How do you cover a patch of exposed aliphatic side chains when it is bordered by amides, carboxylates and an acidic loop? A binder has to shield the greasy part from water without leaving the nearby polar groups buried and unpaired. That is the problem posed by this site on a gene transfer agent family protein from Stappiaceae.

Target sequence: MMRPANKTRGEVALKLGTHDLILCAEMARIEQLEEATGGMNLVALIAALQGRKMSTVKAALICLCIEGDAEKAWSAQFPGVTHVIPAAEAVLAALVPGDEPGEADAGAENG

The starting design, a helical minibinder of 83 residues: SPLDEELRRLIREFRRAGPGERRPLFFRIADVASRSPAADQWAYAIFMAAAERMKNPRSARFLRRYAERYRRRYPDRFAELLD

This is the structural model for those sequences.
Amino acid sequence: MMRPANKTRGEVALKLGTHDLILCAEMARIEQLEEATGGMNLVALIAALQGRKMSTVKAALICLCIEGDAEKAWSAQFPGVTHVIPAAEAVLAALVPGDEPGEADAGAENG
Amino acid sequence: SPLDEELRRLIREFRRAGPGERRPLFFRIADVASRSPAADQWAYAIFMAAAERMKNPRSARFLRRYAERYRRRYPDRFAELLD
């Protein structure tokens, strides 16, 4: 049972198997993520997420999750790592809104 | 350093790029910057440039707030990288 993501606040909905999550890149959560990754700044985090680095994807999923149980969702995946790509894409969408750094998809100009 | 020179070139190119070219350039910048020992200092320049190009004011404000953390934290080292 999942509420709709509030795209105006920059929330991103994500379904991992049977687990429904909502992610949001709030400043305090980004600070927690920097600490959890040993001090990686947002530039390094974005690069690692683009590379699908599993430890970074996991940390980001947990830190940015505002609804649902990200740790349980991550732990439920098996050795095939079926959640890495969709989790990385959702985390990046939360961190870097829109298709371009200069534009956000939701709430930006229509087009 | 060679990484820092490449970053300066890429950031200048990003600031002048059209909409279709900005996103690939940004991810290239992030990749190169992640390898620099001065990644924290470059974060200010990178996210200020990104905020400059954002049409959504909420996104632009978020990126500026994030970038300013690094300017205040490392002001002397930031000046060295931009010279």

All the structures and changes in binding here come from computation, not experiment. Each round makes one or more replacements in the incumbent, meaning the best design so far, and is judged against it.

Round 1 is A39S, in binder helix 3, where the alanine only grazes target N41. The replacement is predicted to be beneficial and is kept. The serine hydrogen bonds to N41, which probably helps by giving that amide another partner while adding very little bulk.

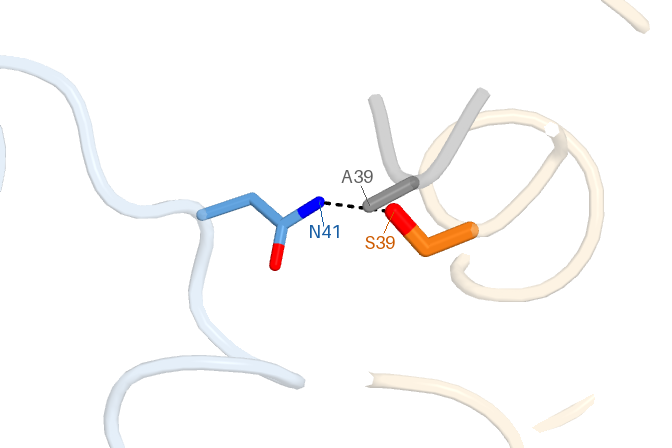
A39S beside target N41, with the old side chain in gray, the new one in orange and the target residue in blue. Here and below, any dashes link polar atoms that lie close in one sampled model; only those that persist from model to model count as bonds in the text.

Round 2 is S34I+K55Y. S34, in helix 2, rests on target A44, and the loop residue K55 on target A106. The modelled interaction gets much weaker, and the pair is dropped. I34 reaches target V43, A44 and A47, and Y55 meets target D99, but binder S39 and Y70 lose their hydrogen bonds to target N41 and E34. The added bulk may displace these polar contacts, though neither replacement can be blamed alone.

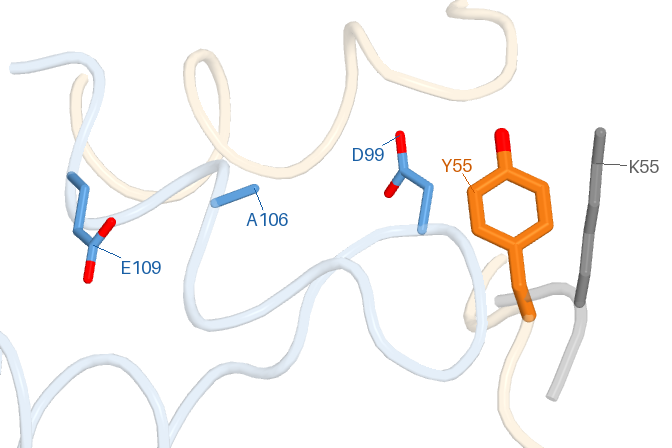
K55Y with target D99, A106 and E109.

Round 3 tries F26Y in helix 2, whose ring lies against target I46 and V96. This is a far poorer predicted binder, so F26 stays. Tyrosine keeps both partners, while binder F47 loses touch with I46. A likely cost is placing a hydroxyl in nonpolar surroundings with no hydrogen bond to the target in return.

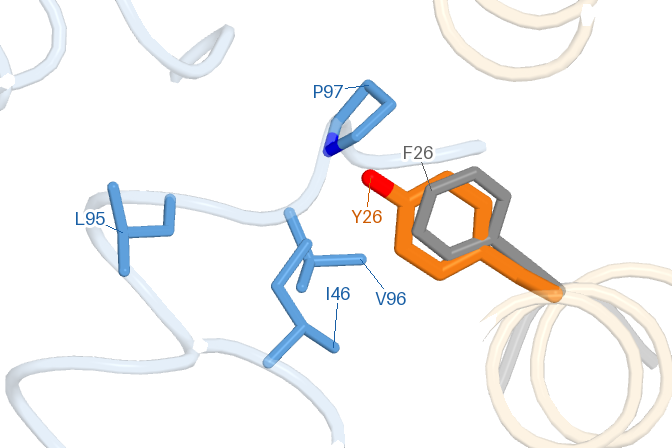
F26Y among target I46, L95, V96 and P97.

Round 4 is F47V+R53K, both in helix 3. F47 covers target L42, V43 and I46, whereas R53 only brushes target D99 and E109. The pair is predicted to weaken binding and is discarded. V47 scarcely reaches L42, and K53 has no stable partner. Binder A30, A33 and A43 gain contact with target V43, but apparently cannot make up for the missing ring.

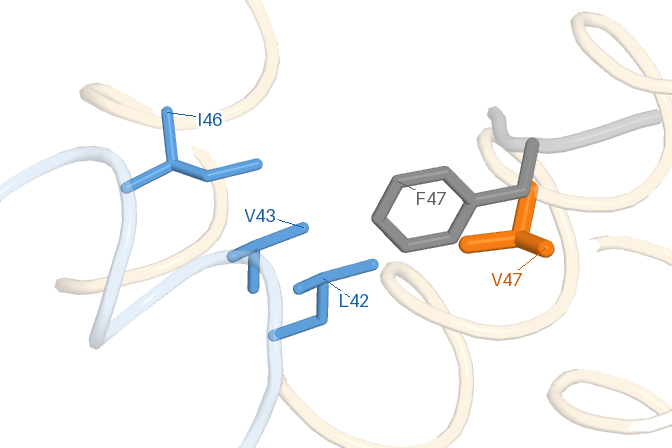
F47V facing target L42, V43 and I46.

Round 5 makes S34N, changing only the serine that sits on target A44. It is inferior by the score, and the incumbent stands. N34 touches target A47 as well as A44, and binder N56 gains a hydrogen bond to the backbone of target T8. These gains do not explain the decline, though both larger residues tried at position 34 appear in poorer designs.

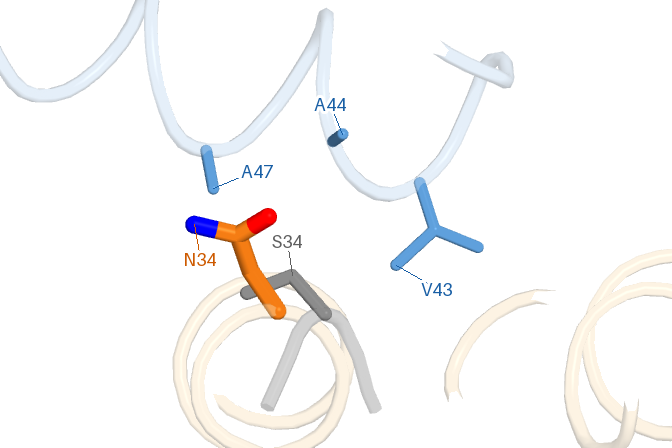
S34N next to target V43, A44 and A47.

Round 6 tests F47Y on the ring spanning target L42, V43 and I46. It is predicted to be deleterious, so phenylalanine remains. Y47 holds only L42, and binder M54 comes away from target P97. Together with round 4, this suggests that the patch suits a side chain that is both large and fully nonpolar.

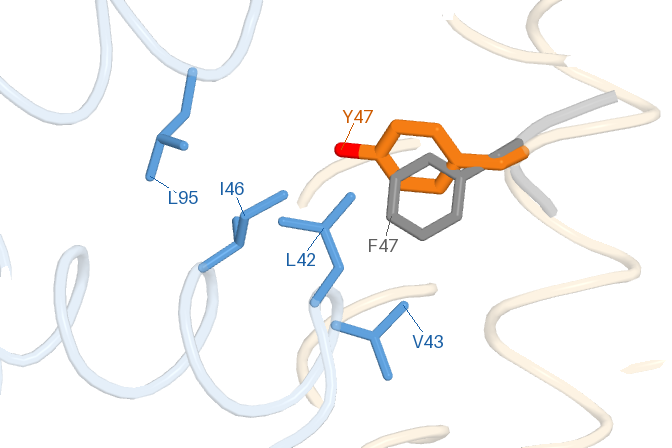
F47Y with target L42, V43, I46 and L95.

Round 7 is A30P+D40G. A30, in helix 2, contacts target I46, and D40, in helix 3, hydrogen bonds to target N41. The result is far inferior by the score and is rejected. The binder can no longer be placed reliably, so there are no new contacts to interpret. Proline removes a backbone NH and glycine adds flexibility, so either could destabilize its helix.

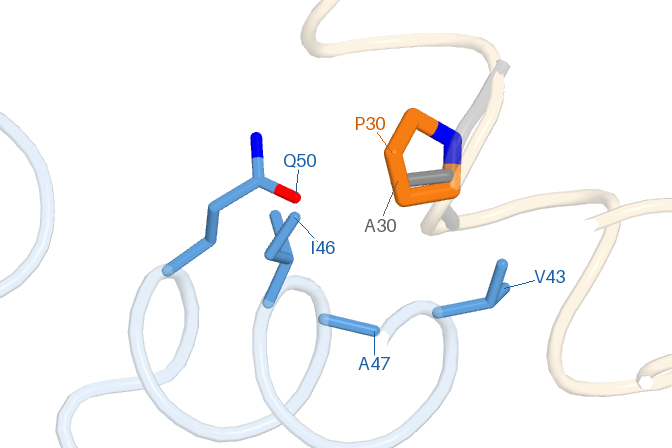
A30P with target V43, I46, A47 and Q50.

Round 8 brings F27L to helix 2, where the phenylalanine touches target I46, Q50, L92 and V96. It is predicted to strengthen binding and joins the incumbent. L27 retains Q50 and V96 and adds a hydrogen bond from its backbone to Q50. Nearby, the binder's G20 backbone bonds to target D99 and its R22 pairs with target E103, although some packing is lost elsewhere. The smaller side chain may let helix 2 settle toward the acidic stretch.

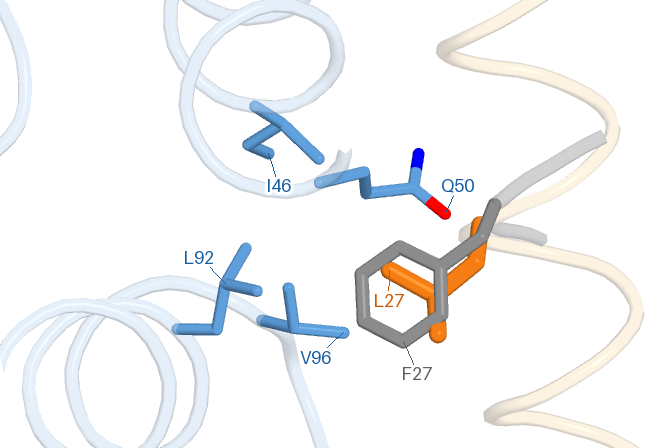
F27L among target I46, Q50, L92 and V96.

Round 9 is M54L, at a loop residue now lying against target E100. Predicted binding weakens sharply, and methionine is retained. L54 contacts target G98 instead, and the backbones of binder G20 and K55 lose their hydrogen bonds to target D99 and E100. Perhaps branched leucine cannot follow the target loop as flexible methionine does.

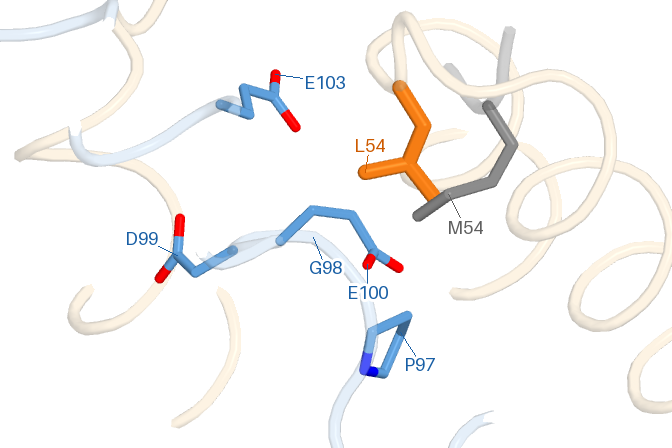
M54L alongside target P97, G98, D99, E100 and E103.

Round 10 tries A50N in helix 3, where the methyl group meets target P97. It is predicted to be strongly deleterious and is set aside. N50 finds no lasting contact, and binder L27, F47 and M54 lose target V96, P97 and E100, respectively. A larger, polar group probably pries this region apart.

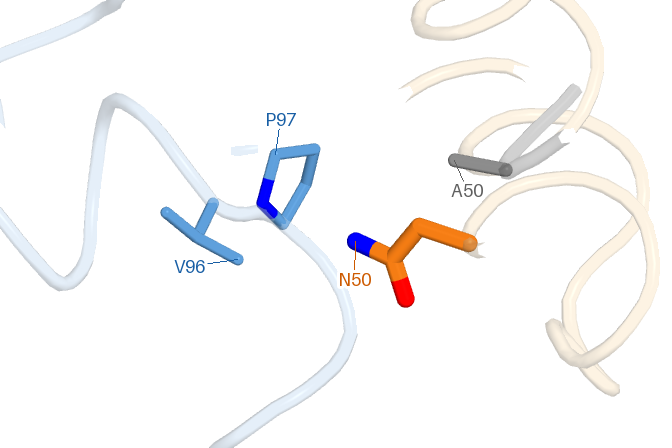
A50N near target V96 and P97.

Round 11 is F62L+L63M in helix 4. F62 lies across target A25, E26, M27 and I30, while L63 touches target P97. The modelled interaction gets stronger, and both replacements carry forward. L62 now takes P97, M63 meets target V96, and binder R23 hydrogen bonds to the V96 backbone. The G20 and R22 interactions from round 8 disappear. This looks like a repacking around V96 and P97, with the credit shared in unknown proportion.

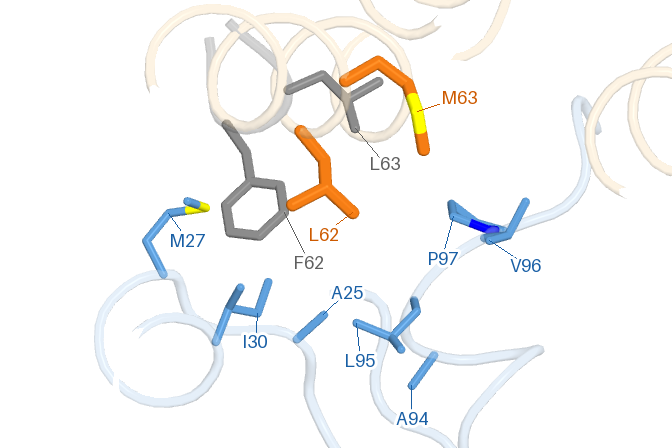
F62L+L63M with target residues including M27, I30, V96 and P97.

Round 12 makes R58Q in helix 4, where the arginine leans on target T8 and hydrogen bonds to its backbone. The change is predicted to be neutral and is not adopted. Q58 only skims target K7, T8, G10 and P97, while binder N56 forms new hydrogen bonds to the backbone of target G98 and D99. The gains may offset the loss.

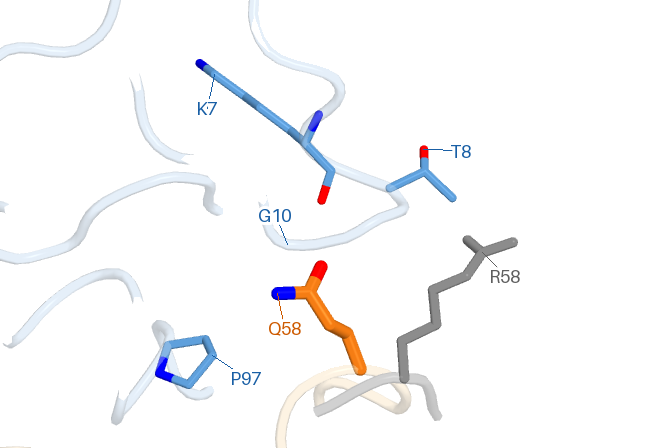
R58Q near target K7, T8, G10 and P97.

Round 13 is M54Q+R69E. M54 now rests on target D99, and R69, in helix 4, touches target M27 and forms salt bridges with target E31 and E34. The variant is a much poorer predicted binder and is dropped. Q54 has no consistent contact, and the backbones of binder K55 and N56 let go of D99. E69 keeps M27 but puts negative charge near E31. Both repulsion and loop disruption are plausible causes.

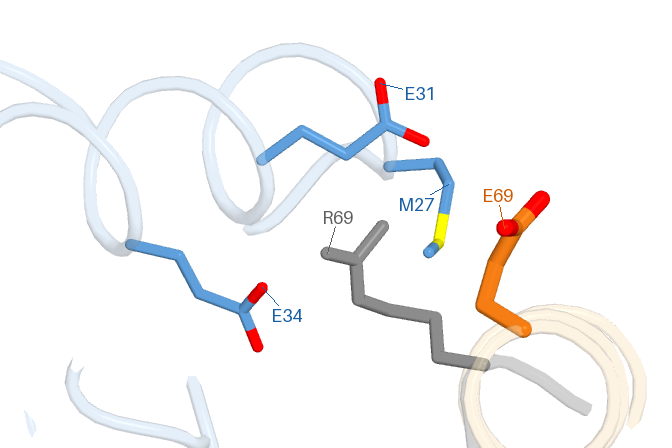
R69E opposite target M27, E31 and E34.

Round 14 combines F26V+S59A. F26 now sits on target V96, and S59, in helix 4, is in marginal contact with target P97 and G98. The pair is superior by the score and enters the incumbent. V26 keeps V96, A59 settles against P97, and binder P19 and R23 gain packing along the same target loop, though R58 loses its hydrogen bond to target T8. Compact nonpolar groups may fit this loop more closely, but neither replacement is tested alone.

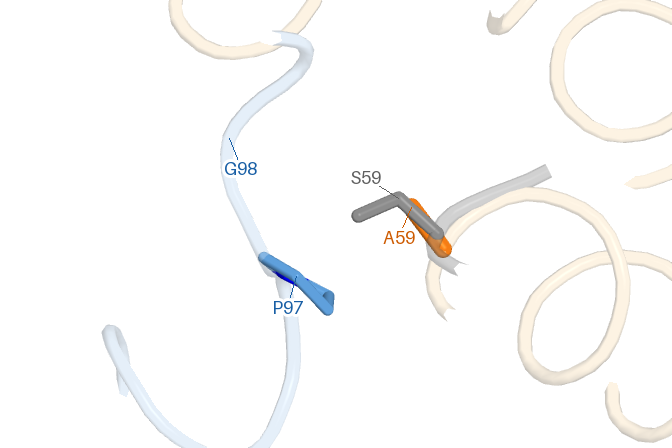
S59A beside target P97 and G98.

Round 15 is V26A+R53M, changing the valine on target V96 and an arginine that hardly reaches target D99. The modelled interaction becomes far weaker, so neither is kept. M53 is just as peripheral, while A26 loses steady contact, and binder R23 and A30 part from target G98 and V43. Alanine is probably too short here, although R53M may contribute.

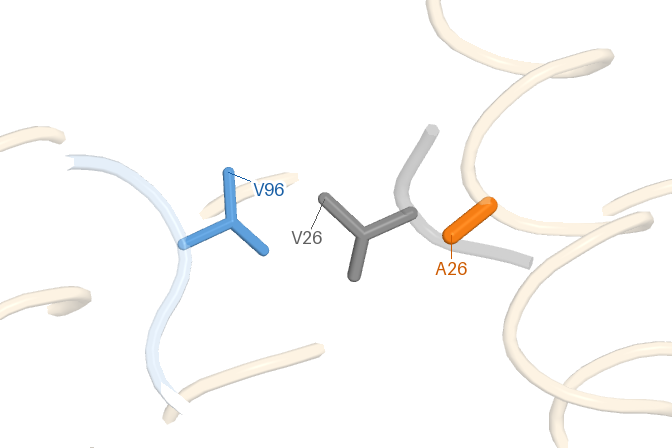
V26A with target V96.

Round 16 tests R69K, at the arginine that lies on target M27 and pairs with target E31 and E34. Predicted binding is essentially unchanged, and the incumbent keeps arginine. K69 retains M27 and the E34 salt bridge but not E31. Read with round 13, this suggests that positive charge matters more than which residue supplies it.

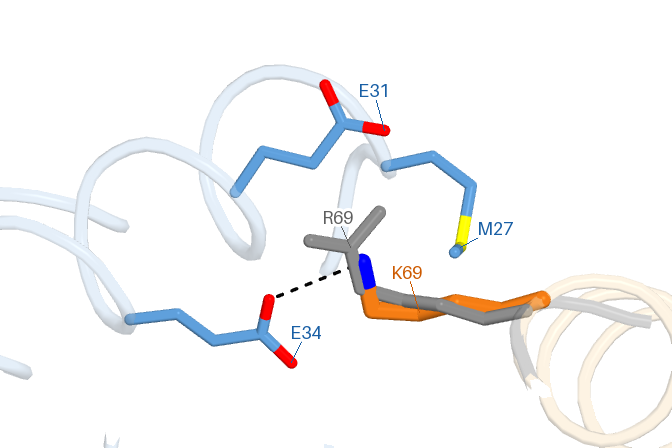
R69K facing target M27, E31 and E34.

The best design overall is the incumbent from round 14, F26V+F27L+A39S+S59A+F62L+L63M. It is a far better predicted binder than the start, and its interface is modelled with confidence.

Final sequence: SPLDEELRRLIREFRRAGPGERRPLVLRIADVASRSPASDQWAYAIFMAAAERMKNPRAARLMRRYAERYRRRYPDRFAELLD

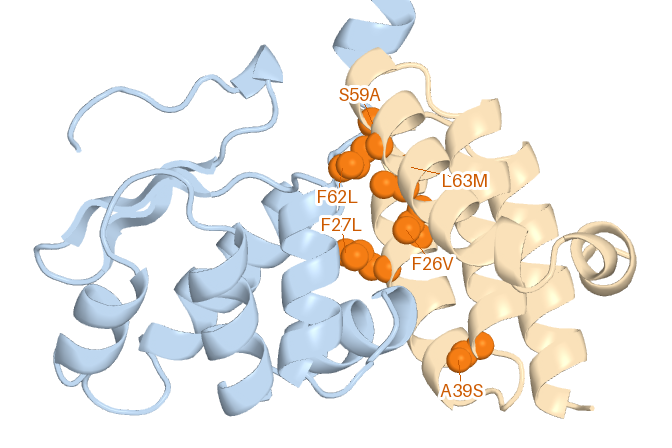
The final complex, with the target in pale blue, the binder in pale orange and side chains that differ from the start as orange spheres.

For this target, the predictions favor a nonpolar center with carefully sized side chains. Binder F47 covers target L42, V43 and I46, surrounded by small residues at 30, 33, 34 and 43. Target V96 and P97 suit aliphatic partners, supplied by V26, L27, A59 and L62, with alanine preferred to asparagine at 50. Binder Y66 extends the packing to target M27, I30 and L95.

At the rim, they favor matched polar groups: S39 and D40 for target N41, Y70 for target E34, and arginine or lysine at 69 by target E31 and E34. The target's V96 to D99 loop is held by a salt bridge from R22, hydrogen bonds from R23, K55 and N56, and packing from M54.

They disfavor tyrosine at 26 or 47, larger residues at 34 and leucine at 54. On the less certain evidence of paired replacements, they also argue against valine at 47, alanine at 26, an acid at 69, and proline or glycine within the contacting helices.